# Designing a nanobody against a Mesorhizobium DUF6894 protein

The target is a DUF6894 domain-containing protein from Mesorhizobium: MHRYFFDVYNTESQVLDDDGQLLESRERARQEALRILHDVAYEEMPDRELVKLTVKVRGETGAQMFEASLILTSGWSA

The starting binder is a nanobody, numbered sequentially along its chain: DVQLQASGGGSVQAGGSLRLSCVASQNNVFGLLGGWYRQVPGSQRERVALIVLGQTRYAGSVEGRFTISRDNAKNSIYLQMNNLKPEDSAVYYCRALFPETYWGQGTQVTVSS

Structure prediction before any mutation:
Amino acid sequence: MHRYFFDVYNTESQVLDDDGQLLESRERARQEALRILHDVAYEEMPDRELVKLTVKVRGETGAQMFEASLILTSGWSA
Amino acid sequence: DVQLQASGGGSVQAGGSLRLSCVASQNNVFGLLGGWYRQVPGSQRERVALIVLGQTRYAGSVEGRFTISRDNAKNSIYLQMNNLKPEDSAVYYCRALFPETYWGQGTQVTVSS
């Protein structure tokens, strides 16, 4: 078990993870980051035509080890 | 493990108000996402009000009547529900993303005409 920290960014704001989550492996942390990205995007999509989200994973030393981004645009066709 | 405790439900007449509370067992649980959802038996759980990355979101049916707030010192989120209508009757669930999803047990809101 190691502690991983998940910082989440959009264009207006950021939420830095001060608490972290105990996970079995780096692969579990990668999967968790992608799940966070999905869950946050799902809640933002109904209200926004542009969604830009990034999740950065830090280890216990503070070093970033993984990053994923999602960009979604939507609009009615003319 | 994170635990969420929802409370504040009850029975009121149409036009009335209620305030729901959700207390988390740990600090900063609502920092990324905290929110309220509701469910009527036989239907899918629907979004009511959220704070996502510090920004509020409301379902169209409750905008202007409901207000979500967060008190980080008390590890809590709240839903102030004003001008309640019979169609607001449901079980209300609080949710946090930390970074896994956690749900409260729910609190019943019943609005009679």
């Amino acid at each position: 078990m190691h502690r991983y920290f998940f910082d989440v960014y959009n264009t207006e704001s950021q939420v830095l993870d001060d608490d972290g989550q105990l996970l079995e492996s780096r692969e579990r942390a990668r999967q968790e980051a992608l799940r966070i990205l999905h869950d946050v995007a799902y809640e933002e999509m109904p209200d926004r035509e542009l969604v830009k989200l990034t999740v950065k994973v830090r280890g216990e030393t503070g070093a970033q080890m993984f990053e994923a981004s999602l960009i979604l645009t939507s609009g009615w066709s003319a | 493990d994170v635990q969420l405790q929802a409370s504040g439900g009850g029975s009121v007449q149409a036009g009335g108000s209620l305030r729901l509370s959700c207390v988390a067992s740990q600090n900063n649980v609502f920092g990324l996402l905290g929110g309220w959802y509701r469910q009527v038996p036989g239907s899918q759980r629907e979004r009511v009000a959220l704070i996502v990355l510090g920004q509020t979101r409301y379902a169209g049916s409750v905008e202007g009547r409901f207000t979500i707030s967060r008190d980080n010192a008390k590890n809590s989120i709240y839903l102030q529900m004003n001008n309640l209508k019979p169609e607001d009757s449901a079980v209300y669930y609080c949710r946090a993303l930390f970074p896994e999803t956690y749900w409260g047990q729910g609190t019943q809101v019943t609005v009679s005409s």

Every structure and change in binding described here is a computer prediction, with nothing measured in the lab.

1. The first substitution is G31K, in the binder's CDR1 loop, where glycine only grazes target V15. The modelled interface deteriorates sharply, so the starting design remains the current lead. The variant has no reliable pose, leaving no contacts to explain the loss.

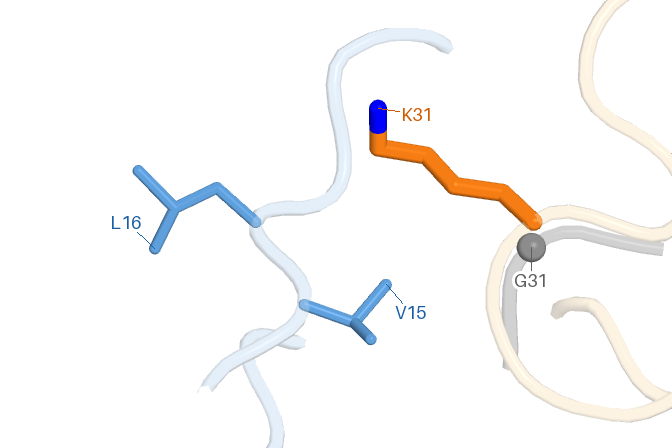
G31K overlaid on the starting pose near target V15 and L16, with the old side chain gray, the new one orange and target residues blue. Each close-up shows one of several predicted models, with close polar atoms joined by dashes; the description keeps to bonds found in a majority of the models.

2. R57V replaces a CDR2 arginine that forms salt bridges with target E44 and D47 but also lies near the positively charged R48. Predicted binding is essentially unchanged, and the substitution is not kept. Valine only brushes target E43 and D47. Perhaps relief from repulsion offsets the lost attraction.

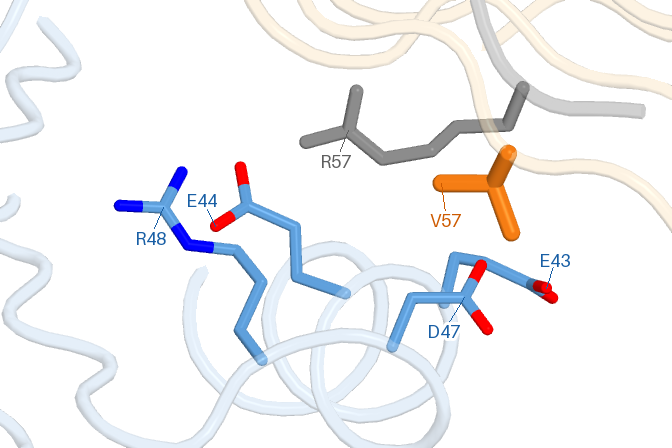
R57V beside target E43, E44, D47 and R48.

3. Next comes V52T+L53I+L97R. In CDR2, V52 rests against target E44, while L53 contacts V8, N10, V15 and V40 and makes a backbone hydrogen bond to S13. In CDR3, L97 leans on target D39. The combination is predicted to weaken binding and is dropped. With no dependable pose, the loss cannot be traced to any one substitution.

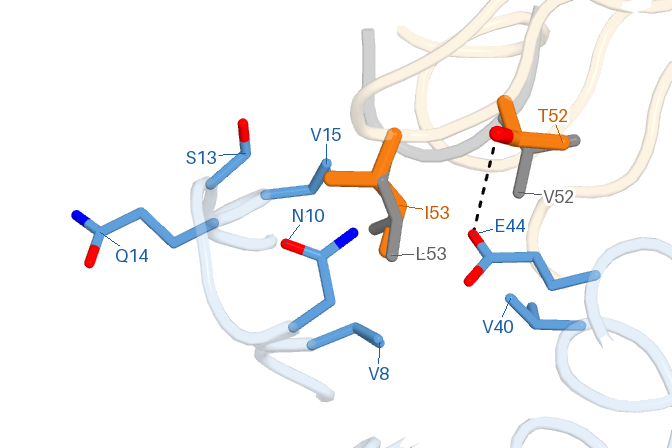
V52T and L53I with target V8, N10, S13, V15, V40 and E44.

4. E100L changes a CDR3 glutamate that hydrogen-bonds to target Q21 and sits near the like-charged E32. The modelled interface holds about level, and the current lead stays. Leucine makes only glancing contact with target E32 and R35, and binder L97 loses touch with D39. Shedding an unfavorable charge may roughly balance the lost contacts.

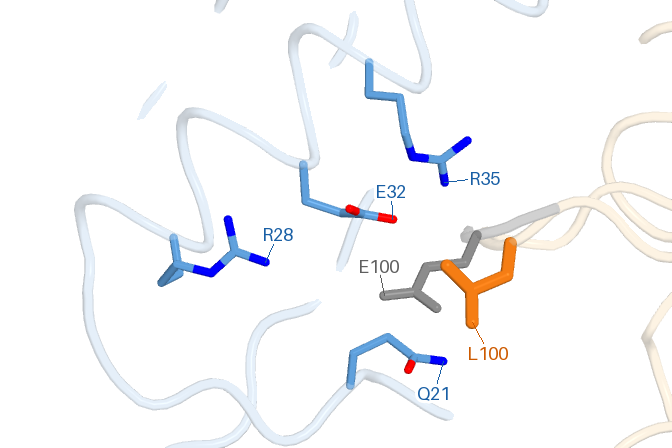
E100L near target Q21, R28, E32 and R35.

5. L97G removes the CDR3 side chain lying against target D39. This is predicted to weaken binding greatly and is set aside. No trustworthy pose emerges, but leucine may supply both packing and support for the loop, which flexible glycine cannot.

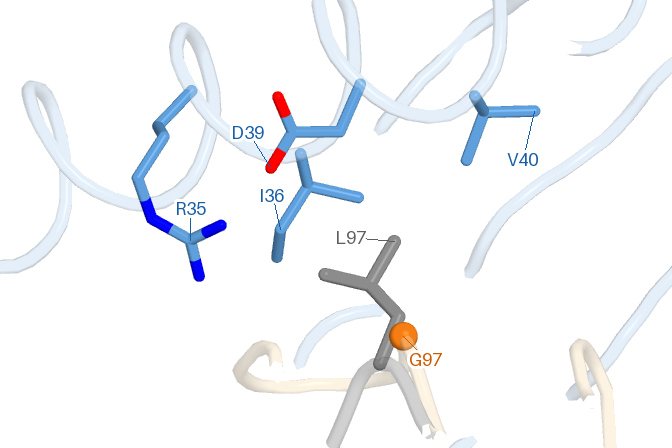
L97G overlaid on the starting pose, with target R35, I36, D39 and V40.

6. In CDR1, L32G takes away a leucine nestled against target V8 and V40. The modelled interface deteriorates severely, and leucine stays. The variant's placement is uncertain, though a likely reason is that this hydrophobic patch needs a substantial side chain to cover it.

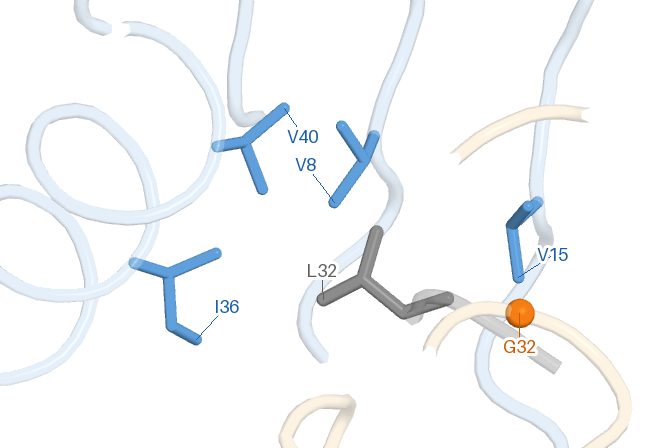
L32G facing target V8, V15, I36 and V40.

7. G31K+G54K+R57K introduces lysines across CDR1 and CDR2. Binder G31 skims target V15, G54 has no consistent partner, and R57 pairs with target E44 and D47. Together they are predicted to weaken binding substantially, and none is retained. The model settles on no convincing pose, so their separate effects are unknown.

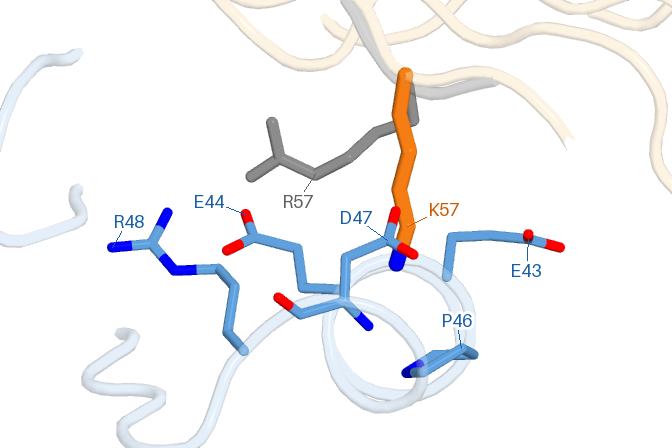
R57K overlaid on the starting pose, with target E43, E44, D47 and R48.

8. L33E swaps out a CDR1 leucine that sits against target E43. The modelled interface deteriorates, leaving the current lead in place. Although the pose is unreliable, a negative charge would plausibly be repelled by the target's acidic E43 and nearby D39.

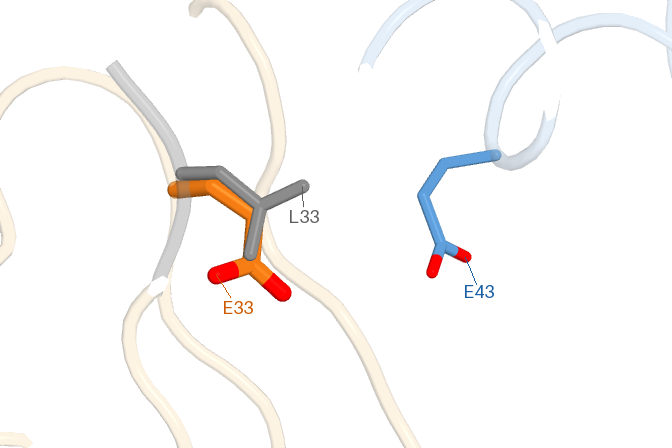
L33E next to target E43.

9. L32Y puts an aromatic ring in place of the leucine touching target V8 and V40. The modelled interface improves, and this variant becomes the current lead. Tyrosine contacts target V8, V15 and I36 and hydrogen-bonds to the backbone of F6, while binder E100 moves away from target Q21 and E32. The ring probably covers the hydrophobic patch while its hydroxyl adds a polar anchor.

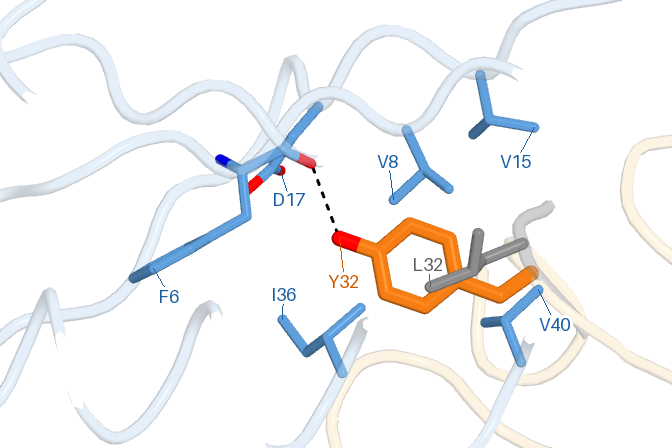
L32Y among target F6, V8, V15, D17, I36 and V40.

10. G31K is now tried beside Y32, again replacing a glycine that just reaches target V15. It is predicted to strengthen binding and joins the current lead. Lysine lies along target V15 and forms salt bridges with D17 and D19, although binder Y32 loses contact with I36. The same substitution was harmful in trial 1, so Y32 may hold the loop where lysine can reach this acidic stretch.

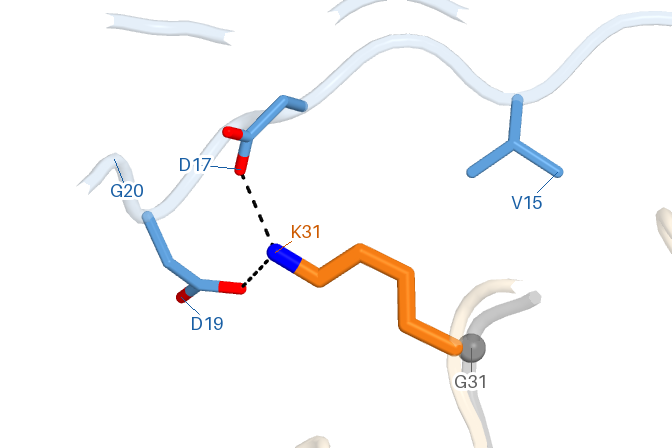
G31K with target V15, D17, D19 and G20.

11. With L33H, histidine replaces the leucine against target E43. The modelled interface deteriorates, and L33 is retained. Histidine still touches E43, but binder L50 no longer does. Along with L33E, this suggests that the position prefers a nonpolar side chain despite its acidic neighbor.

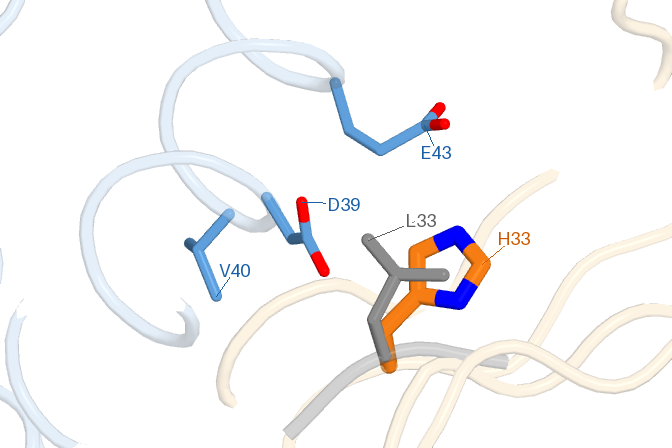
L33H near target D39, V40 and E43.

12. N28G+Q55R+P99G touches every CDR. In the current lead, N28 hydrogen-bonds to target D19, Q55 rests on S13, and the backbone of P99 hydrogen-bonds to R35. The set is predicted to weaken binding and is discarded. Binder G28 hardly reaches D19, G99 keeps the backbone bond, and R55 forms salt bridges with target E12 and E44 while sitting near R48. Lost contact, repulsion or looser loops could each outweigh the new charge pairs.

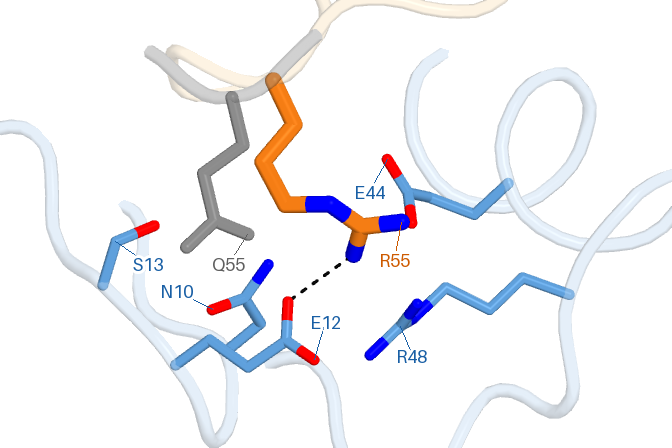
Q55R with target N10, E12, S13, E44 and R48.

13. The next trial is R57K+P99S+E100L. At this point binder R57 pairs with target E12 and E44, P99 makes its backbone bond to R35, and E100 only brushes R35. The modelled interface improves greatly, and all three substitutions enter the current lead. K57 forms salt bridges with target E44 and D47 and hydrogen-bonds to the E43 backbone. S99 lightly touches target D39, and L100 settles against Y42. Binder Y32 regains I36, and L33 shifts from E43 to D39 and V40. The nanobody may sit better along the target's helix, but no single substitution can take the credit; E100L alone was neutral in the starting design.

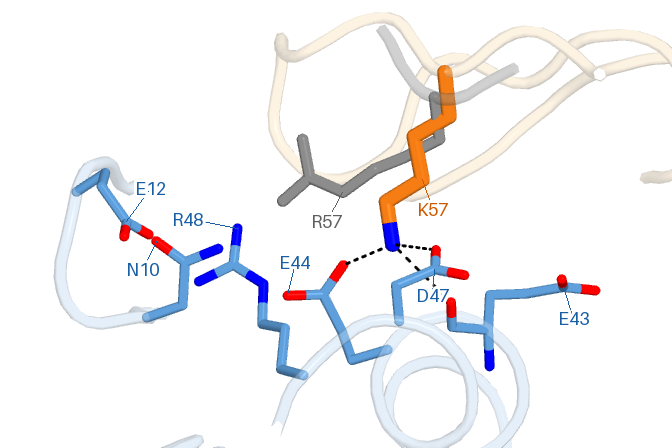
R57K with target E12, E43, E44, D47 and R48.

14. Y32L restores the original leucine where tyrosine now contacts target F6, V8, V15 and I36 and bonds to the F6 backbone. The reversal is predicted to weaken binding, so tyrosine stays. Leucine reaches only V8 and V15, and binder L33 loses D39. This supports the idea that tyrosine's reach and hydroxyl suit the site.

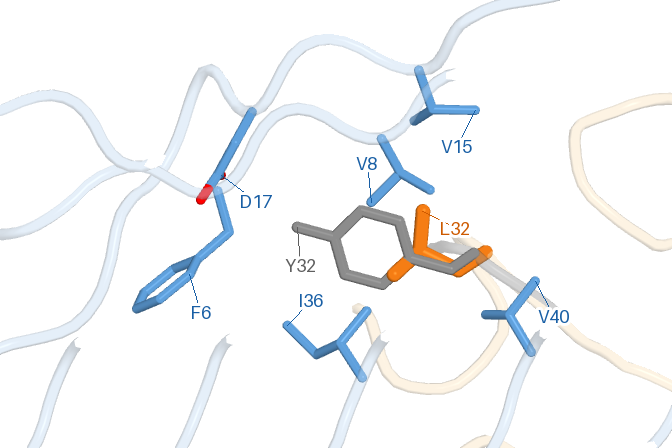
Y32L among target F6, V8, V15, I36 and V40.

15. In K31L+L50R+L100T, the outgoing residues are K31, paired with target D17 and D19; L50, against E43; and L100, against Y42. The modelled interface deteriorates markedly, and the current lead stands. Binder L31 still touches target V15 and D17 but cannot form salt bridges, and T100 no longer rests on Y42. R50 gains salt bridges with target E43 and D47, which apparently fail to compensate, though the individual effects cannot be separated.

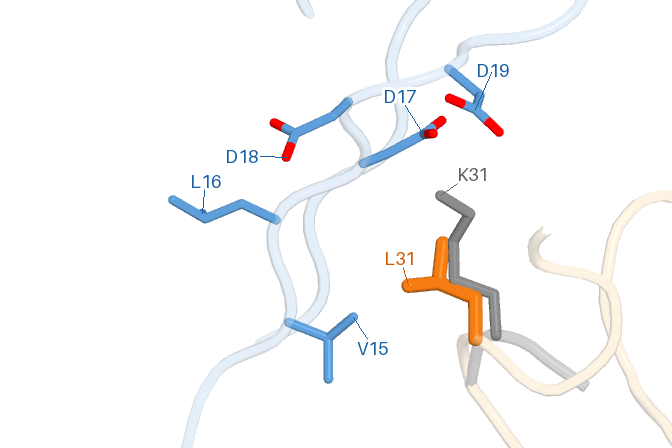
K31L along target V15, L16, D17, D18 and D19.

16. L100W enlarges the CDR3 residue resting on target Y42. Binding is predicted to weaken, and leucine is kept. Tryptophan spreads over target H38, D39 and Y42 and hydrogen-bonds to D39, but binder L33 slips from V40 toward E43, and R95 loses its packing against E43. The bulky ring may gain its own contacts at the expense of the surrounding fit.

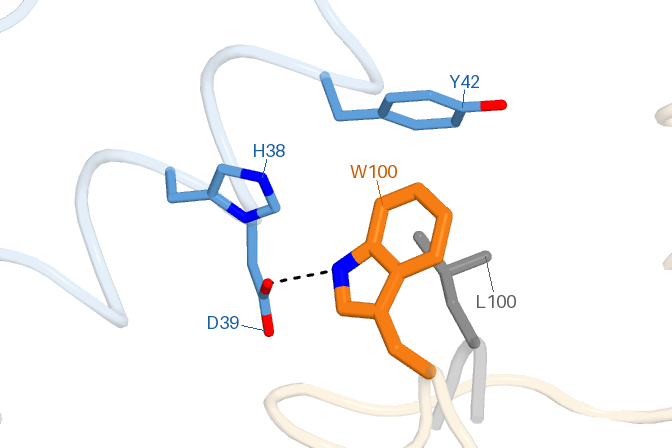
W100 and the leucine it replaces, with target H38, D39 and Y42.

17. F98L replaces a CDR3 ring that lies across target E32, R35, I36 and D39, with a backbone hydrogen bond to D39. The modelled interface deteriorates, so the substitution goes no further. Leucine keeps R35, D39 and the backbone bond but misses E32 and I36, and binder L33 loses V40. Phenylalanine's broad face probably covers this helix better.

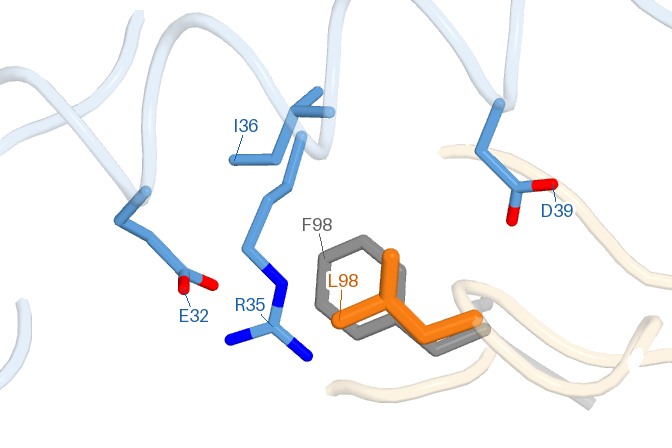
F98L against target E32, R35, I36 and D39.

18. K31Y+L50K+L53F alters the lysine paired with target D17 and D19, the leucine on E43, and the leucine against V8, N10, V15 and V40. It is predicted to weaken binding considerably and is not adopted. Binder Y31 offers a hydrogen bond to D19 in place of the salt bridges. K50 pairs with target E44 and D47 as binder K57 loses E44, suggesting competition. F53 touches more of the target but lacks the backbone bond to S13. Any of these could contribute.

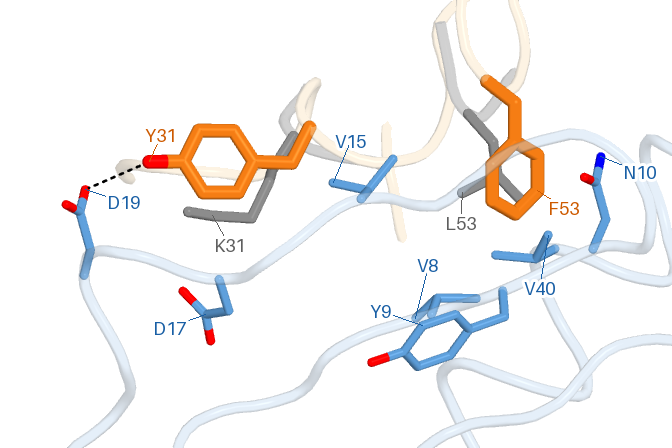
L53F and K31Y with target V8, Y9, N10, V15, D17, D19 and V40.

19. K31Y+V52N+S99D changes binder K31, with its salt bridges to target D17 and D19, together with V52 against E44 and S99 at the edge of D39. The modelled interface deteriorates steeply, and the current lead is unchanged. Y31 hydrogen-bonds to the backbone of target L16 and D18, and N52 to E44. D99 brings a negative charge near target D39, which loses its salt bridge with binder R95. Poorer charge matching is a plausible, though not isolated, cause.

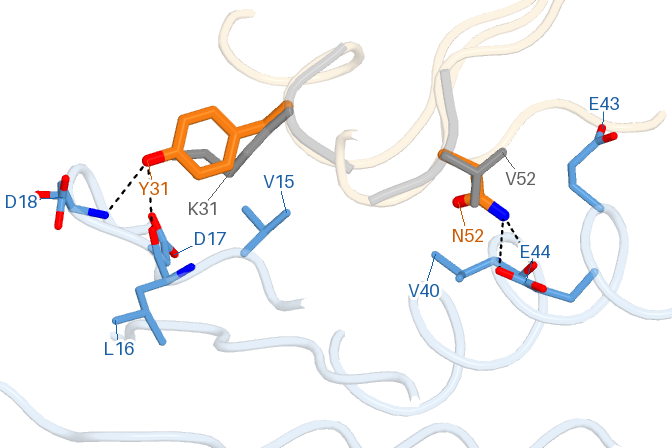
K31Y and V52N with target V15, L16, D17, D18, E43 and E44.

The best design comes from trial 13 and carries G31K+L32Y+R57K+P99S+E100L. Its modelled interface is confidently placed and greatly improved over the start.

The final sequence is: DVQLQASGGGSVQAGGSLRLSCVASQNNVFKYLGGWYRQVPGSQRERVALIVLGQTKYAGSVEGRFTISRDNAKNSIYLQMNNLKPEDSAVYYCRALFSLTYWGQGTQVTVSS

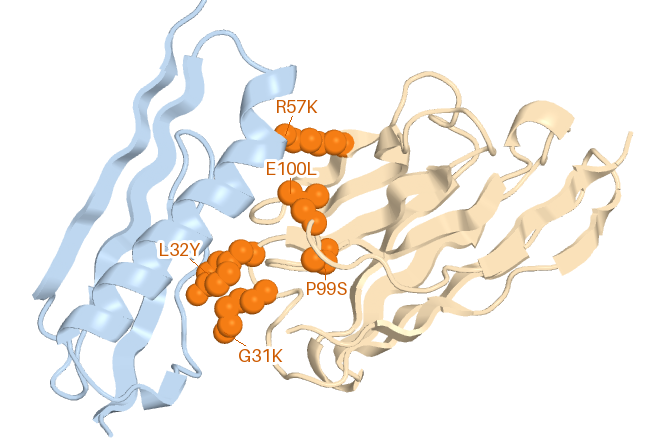
The final complex, with the target pale blue, the binder pale orange and side chains that differ from the start shown as orange spheres.

For this target, the predictions favor hydrophobic coverage flanked by well-placed positive charges. The patch around target F6, V8, V15, I36 and V40 suits tyrosine at binder position 32, with leucines at 33 and 53 alongside. Along the target's helix, the preferred binder residues are leucine at 97, aromatic phenylalanine at 98 and a moderately sized leucine at 100, against target Y42.

With Y32 in place, the models favor lysine at binder position 31 for target D17 and D19. The acidic run of target D39, E43, E44 and D47 is met by binder R47, R95 and K57, plus a hydrogen bond from Y37. K57 and S99 have support only as part of a combination, and Y37, R47 and R95 were never varied.

The predictions argue against glycine at binder positions 32 or 97, glutamate or histidine at 33, a smaller residue at 98 and tryptophan at 100. Combinations that remove K31 or add positive charge at 50, 54 or 55 also fare poorly. Extra contacts and salt bridges seem to help only when the rest of the interface keeps its fit.